Scientist: The target is a carbohydrate sulfotransferase from Notothenia coriiceps: MALKLQHYTKFLFVRDPFVRLISAFRNKFGKPNEDFYKQFGSVMLRRYANLSGSLPETAAEAFAAGIKPTFQQFITYLLDPETERESIFNEHWRQVYRLCHPCQVKYDFIGRLESLETDAEHLLKLLEVDHLLHFPSGARNRTAASWERDWFAQIPIAMRRELYKLYEPDFELFGYPKPDSTLHQ

The starting minibinder is: SDDPLKDLFANLDDFEDILFMMIFYDRPDDDDGGSRRVRIEFYVDADDDDFRRYTVDIDLNNPDDVTIEVS

Structure prediction before any mutation:
Amino acid sequence: MALKLQHYTKFLFVRDPFVRLISAFRNKFGKPNEDFYKQFGSVMLRRYANLSGSLPETAAEAFAAGIKPTFQQFITYLLDPETERESIFNEHWRQVYRLCHPCQVKYDFIGRLESLETDAEHLLKLLEVDHLLHFPSGARNRTAASWERDWFAQIPIAMRRELYKLYEPDFELFGYPKPDSTLHQ
Amino acid sequence: SDDPLKDLFANLDDFEDILFMMIFYDRPDDDDGGSRRVRIEFYVDADDDDFRRYTVDIDLNNPDDVTIEVS
């Protein structure tokens, strides 16, 4: 059933754009996923992996053979102009401002998942549902910084900077600082 | 249960891999006959498991009857 947004008070919580890309890559290409292999993984492999011969027919065969996209190949795919010329980005790596349409949908509150304990619990109290719903505290900010450093270490700095340009509206609209350490290390 | 989100999130690594989350709160007018509803949509990426979309729907007049969809 389609959500009736006109009658809801709407709140959006977003995550660091680069961390979001790491999570999407790990989930969709770090294990066998038949649909994502056929739609996206095979494209990345054919374009960038310098493989001789044909790709395995299934994600399970490809994964068992060690044939899977690397994170750099995924970033290259996002930066490749042919990718968006062929189709809209999949929702798991499409820029959030294009998914949420913050200019078209009036969100009453936009929070950041890195401060979820503070922002979400305050919101639950304002909505008078904090006795029913509780978000556990977490160290997501520390985990996110560790993920970003480790995963982007394999990506050339020039590509990190182009990726930042591609996702810059998410950083700006949702209040994330420009990730200077990632862009210069 | 006394906290439906607590039970759900006990099976996750404490929101370790939430990518983004939307909370919809519907407080109907007095004469709508509807109840207050909370709908939470979020995507979770577990380190070694599934990337999942969770939709939690709670009728605050019947909070023990939580609907959770996973896709």

Colleague: All structures and binding effects here are computed predictions, not experimental measurements.

Scientist: Is the binder mutant Asp14→Glu/Asp48→Glu/Leu60→Lys expected to enhance or reduce affinity?

Colleague: Expected to reduce it, with no reliable pose. Of these loop residues, only Leu60 has a firm contact, against target Val129. Lysine may suit that greasy spot poorly, though the edits cannot be separated.

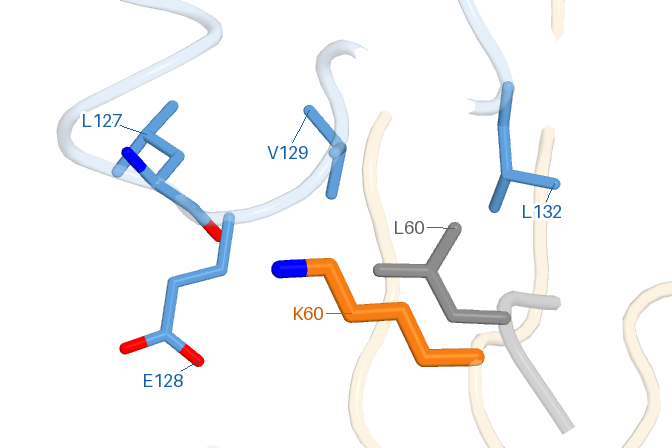
Leu60→Lys overlaid on the earlier pose near target Val129 and Leu132, with the old side chain gray, the new orange and target residues blue. Throughout, dashed lines are the polar contacts of just the one model drawn; some don't hold up in repeat predictions, and the text doesn't count them.

Scientist: Is Ile18→Trp/Phe24→Gln/Asp26→Asn beneficial, detrimental or neutral?

Colleague: Predicted detrimental, again without a trustworthy pose. Loop residue Ile18 rests on target Leu113, while Phe24 and Asp26, in the first strand, lean on target Tyr8. Tryptophan may crowd its site, and glutamine gives up aromatic packing.

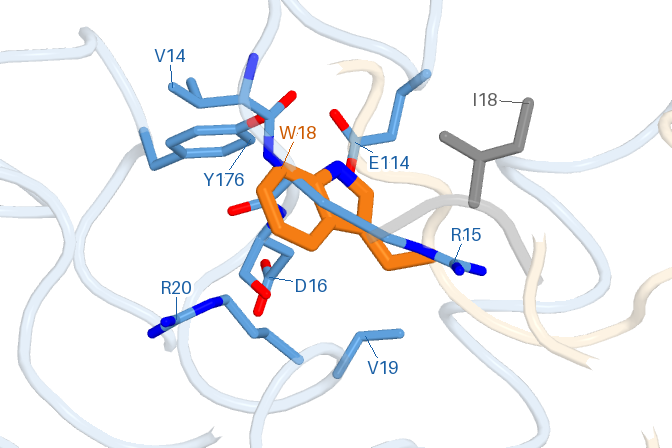
Ile18→Trp overlaid on the earlier pose near target Val14, Arg15 and Arg20.

Scientist: Would Asp26→Lys outcompete the current lead?

Colleague: Yes, it is predicted to, and becomes the current lead. Both side chains pack against target Tyr8, but lysine's longer hydrocarbon stem may suit the ring better. Elsewhere, binder Arg39 reaches target Leu3, and binder Asp47 forms a salt bridge with target Lys31.

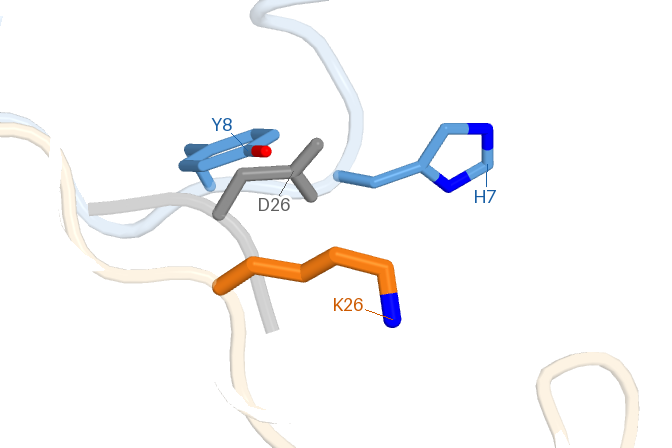
Asp26→Lys beside target His7 and Tyr8.

Scientist: Would Asp14→Ser hurt the binder's grip?

Colleague: No, predicted binding holds steady, and the current lead stays. The loop aspartate only grazes target Arg140 and serine makes no lasting contact, so little seems at stake.

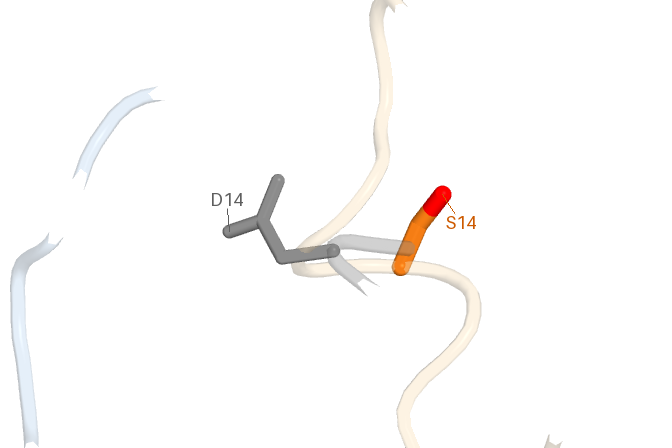
Asp14→Ser, with the old binder overlaid on the new pose and no target residue close enough to draw.

Scientist: Should Lys26→Trp raise or lower affinity?

Colleague: It is expected to lower it. Tryptophan keeps target Tyr8 and adds His7, but binder Phe24 and Arg39 lose target Leu3. The bulky ring may displace its neighbors.

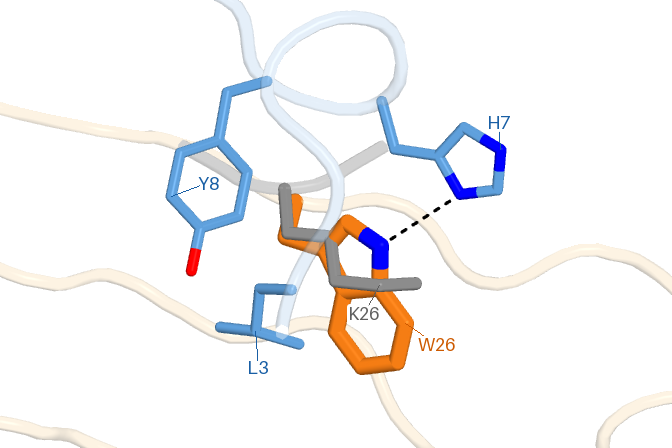
Lys26→Trp near target Leu3, His7 and Tyr8.

Scientist: Which label fits Leu5→Ile?

Colleague: Neutral, by prediction, so we keep leucine. Either residue packs from the binder's helix onto target Leu133 and Phe135, as suits hydrophobic side chains of equal size.

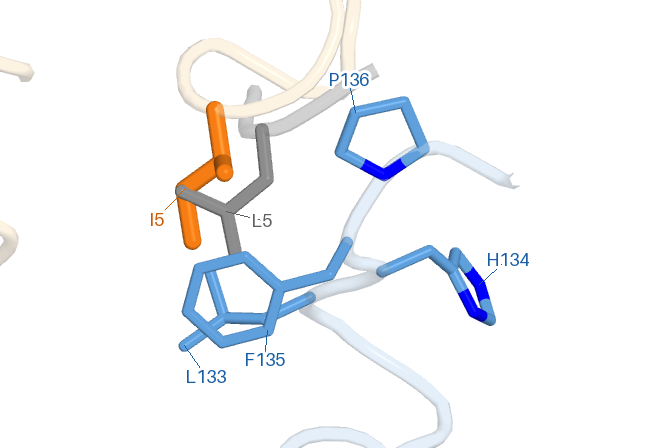
Leu5→Ile against target Leu133 and Phe135.

Scientist: Would Asp2→Asn/Leu5→Gly/Pro63→Lys beat the current lead?

Colleague: No, it would plausibly lose. Glycine has no side chain to cover target Leu133 and Phe135, and binder Asp3 and Pro4 lose nearby contacts, which may outweigh Lys63's new hydrogen bond to the target's Glu128 backbone. Position 2 contributes little contact either way.

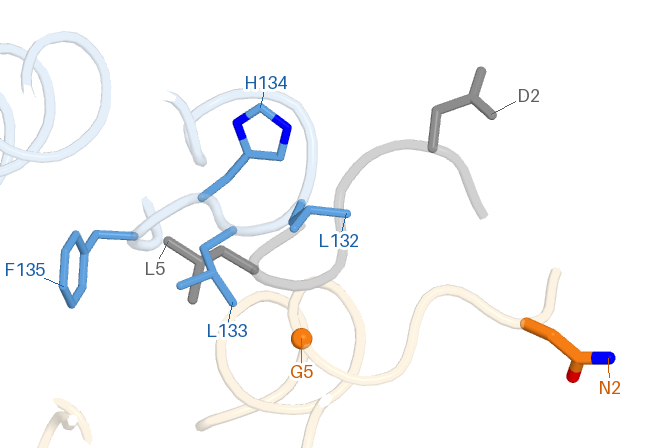
Leu5→Gly and Asp2→Asn near target Leu132, Leu133 and Phe135.

Scientist: Would Leu5→Val/Met21→Ala/Lys26→Phe loosen the grip?

Colleague: Yes, predicted binding weakens greatly, and no dependable pose emerges. Met21 pairs its strand backbone with target Phe13 and packs against target Leu116 and Phe135. Alanine could leave a hollow there, although the other edits also alter packing residues.

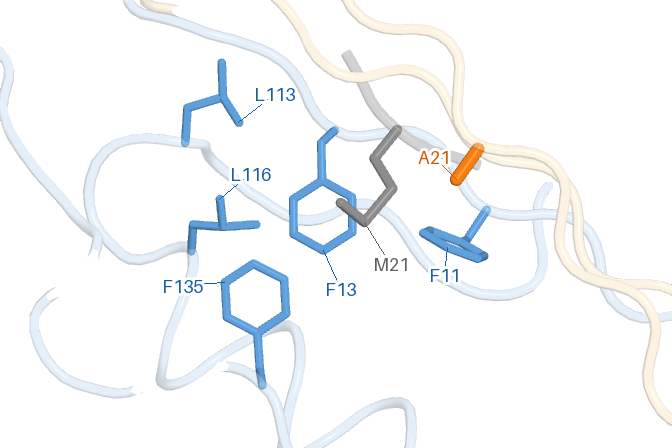
Met21→Ala among target Phe13, Leu116 and Phe135.

Scientist: Is Ile18→Leu/Asp48→Pro/Asp49→Thr expected to strengthen or weaken binding?

Colleague: Expected to strengthen it, and these loop edits all carry forward. Leu18 keeps isoleucine's contacts, and position 48 shifts its backbone hydrogen bond from target Lys28 to Asn33. Thr49 touches less but removes a negative charge beside target Asp35, plausibly easing repulsion. Binder Asp17 also gains bonds to target Ser23, Arg26 and Asn27.

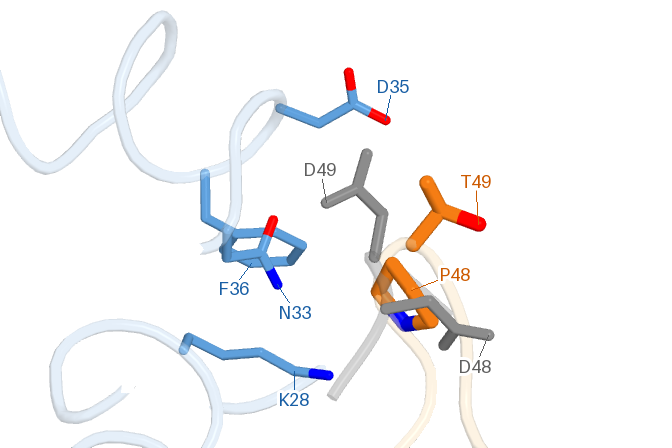
Asp49→Thr and Asp48→Pro near target Lys28, Asn33 and Asp35.

Scientist: How would you label Leu5→Val/Phe15→Ser/Phe20→Met?

Colleague: Detrimental in the predictions. Val5 keeps leucine's partners, but loop position 15 trades target Arg140 for Asn27 and Lys31. Strand position 20 leaves target Val14 and Val96 for Leu12. Losing the aromatic rings may unsettle this stretch.

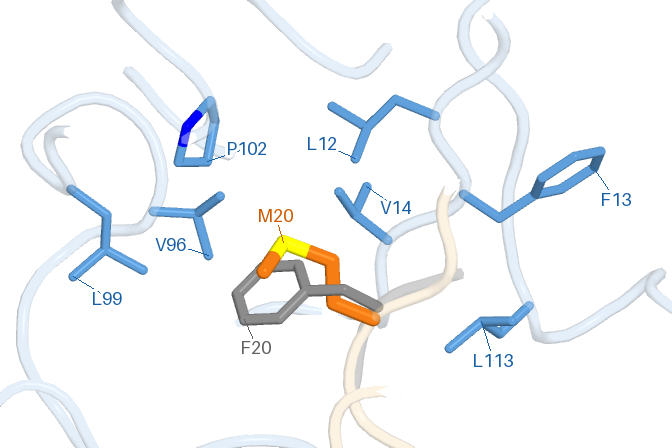
Phe20→Met near target Leu12, Val14 and Val96.

Scientist: Could Asp3→Met/Met21→Lys/Asp47→Gly outcompete the current lead?

Colleague: No, it is predicted to lose badly, with no credible pose. Lys21 would put a charge among target Phe13, Leu116 and Phe135, a likely penalty. However, loop residues Asp3 and Asp47 hydrogen-bond to target His134 and Lys28, respectively, so their replacement may matter too.

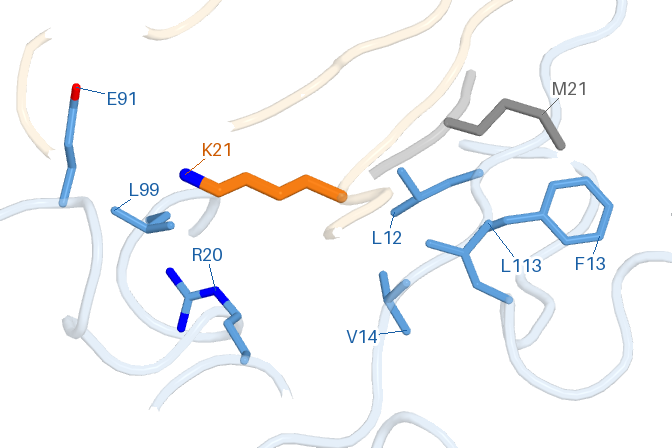
Met21→Lys overlaid on the earlier pose near target Phe13 and Leu113.

Scientist: Would Asp14→Ser/Leu19→Gln/Phe42→Leu hurt binding?

Colleague: No, predicted binding improves, making this the current lead. Gln19, in the first strand, still packs against target Arg20 and adds a hydrogen bond to Ser23, a sensible fit for polar surroundings. Leu42, in the second strand, loses target Phe135, while binder Phe15 gains target Arg15 and Leu116. Ser14 is neutral alone in the earlier mutant, which hints that the other edits matter more.

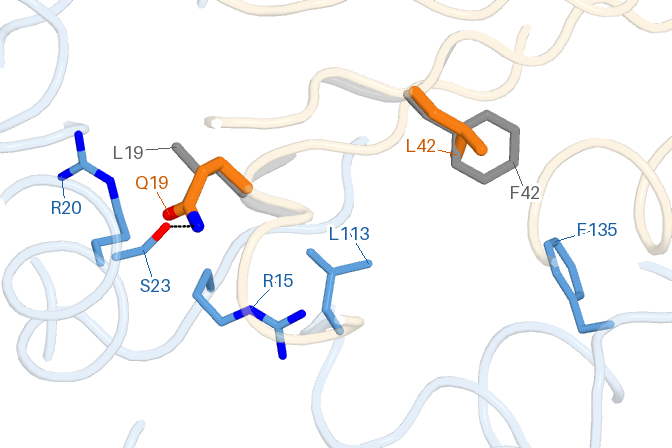
Leu19→Gln and Phe42→Leu with target Arg20, Ser23 and Phe135.

Scientist: Should affinity rise or fall with Lys6→Gln/Phe9→Ile/Pro63→Thr?

Colleague: It is expected to fall. Phe9 reaches from the helix to target Leu116, Phe135 and Pro136, whereas the smaller isoleucine packs only on Leu133. Positions 6 and 63 keep their contacts, so the missing ring is the likeliest cause.

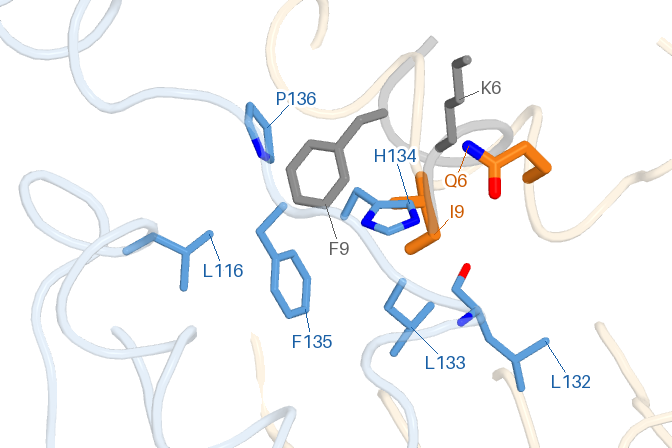
Phe9→Ile and Lys6→Gln near target Leu116, Leu133, Phe135 and Pro136.

Scientist: Beneficial, detrimental or neutral for Phe24→Val/Pro48→Arg/Phe51→Thr?

Colleague: Predicted to be strongly detrimental. Val24 no longer reaches target Leu5, and Thr51 hydrogen-bonds to target His92 but loses Glu91. Arg48 forfeits proline's backbone bonds and sits beside positive target Lys31. Reduced packing and repulsion may add up.

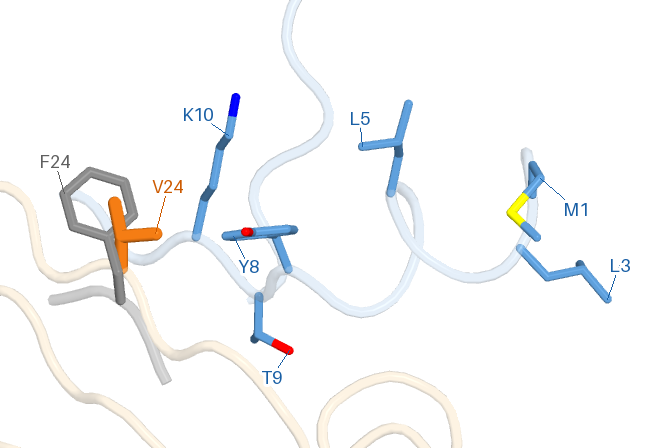
Phe24→Val near target Leu5, Tyr8 and Lys10.

Scientist: Would Asp17→Leu win against the current lead?

Colleague: No, it would plausibly lose. This loop aspartate hydrogen-bonds to target Ser23 and Asn27 and forms a salt bridge with Arg26. Leucine can do neither and merely brushes Ser23. Since the edit comes alone, it argues well for polar chemistry here.

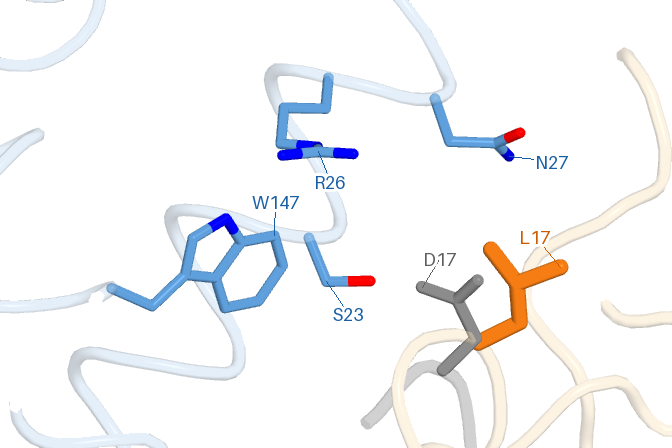
Asp17→Leu beside target Ser23, Arg26 and Asn27.

Scientist: Would Lys6→Gln/Ala10→Asp/Ile23→Met weaken the grip?

Colleague: No, it is predicted to tighten it, giving a new current lead. In the helix, Asp10 replaces a backbone bond to target Arg140 with a salt bridge. Gln6 goes from grazing target His134 to packing on Pro136 and bonding to Ser137's backbone. Met23 retains isoleucine's strand pairing and packing on target Phe11 and Leu123. The helix's new bonds may explain the gain, though Gln6 also appears in a losing mutant.

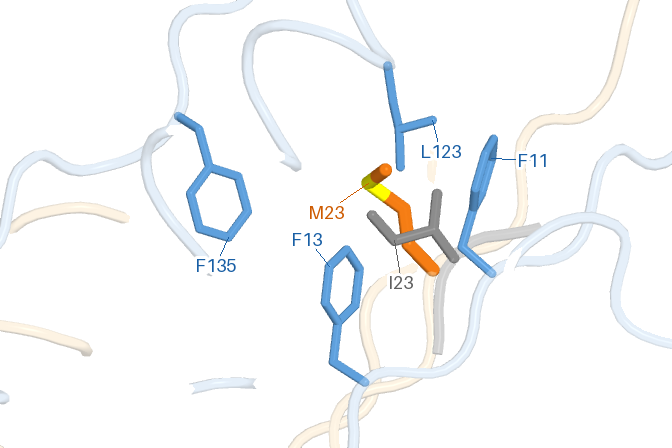
Ile23→Met among target Phe11, Phe13 and Leu123.

Scientist: Is Met22→Lys expected to enhance or reduce affinity?

Colleague: Expected to reduce it. Methionine packs from the first strand against target Leu12 and Tyr107, which lysine only skims. Its charge probably suits that hydrophobic patch poorly.

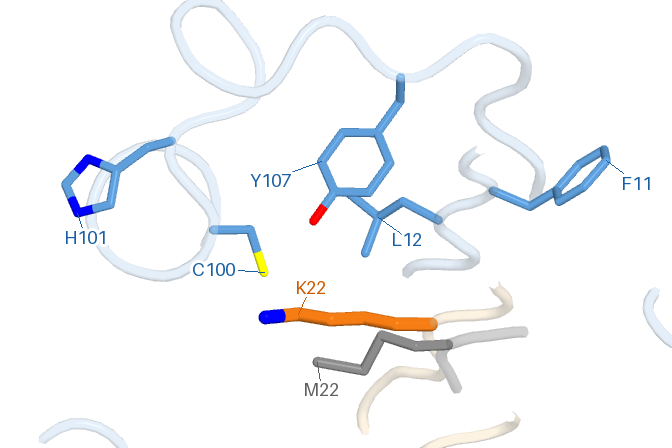
Met22→Lys near target Leu12 and Tyr107.

Scientist: Which design is best overall?

Colleague: The current lead, predicted to bind far better than the start, with a confidently modelled interface. It carries Lys6→Gln/Ala10→Asp/Asp14→Ser/Ile18→Leu/Leu19→Gln/Ile23→Met/Asp26→Lys/Phe42→Leu/Asp48→Pro/Asp49→Thr.

Its sequence is: SDDPLQDLFDNLDSFEDLQFMMMFYKRPDDDDGGSRRVRIELYVDADPTDFRRYTVDIDLNNPDDVTIEVS

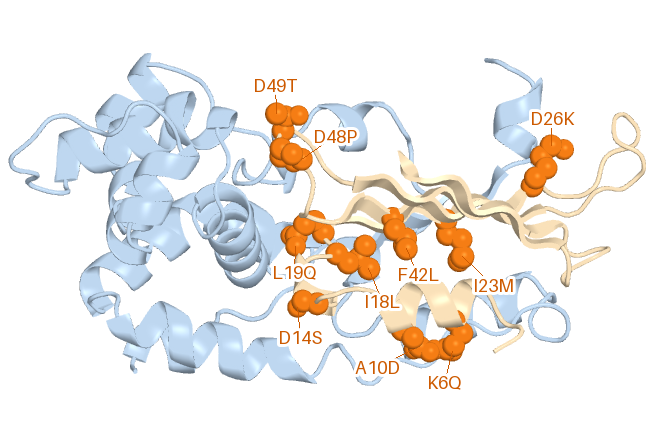
The final complex, with the target pale blue, the binder pale orange and changed side chains as orange spheres.

Scientist: What does this target want from a binder?

Colleague: The predictions favor a strand that pairs with the target's Thr9, Phe11 and Phe13 backbone and carries sizable hydrophobic side chains at binder positions 20 to 24. They also favor hydrophobic residues at binder positions 5, 9 and 60 against the target's Val129 to Pro136 stretch, and phenylalanines at 15 and 51.

Around that core, they favor matched polar groups: binder Asp17 at target Arg26, Gln19 at target Ser23, Asp10 at target Arg140, and Gln6 at target Ser137. Beside target Tyr8, lysine at binder position 26 is preferred to aspartate or tryptophan.

They disfavor charges in hydrophobic patches, smaller replacements for core residues, leucine at 17, and like charges facing target Asp35 or Lys31. The evidence is firmest at binder positions 17, 22 and 26, where single edits change the outcome; the rest is inferred from combined edits and modelled contacts.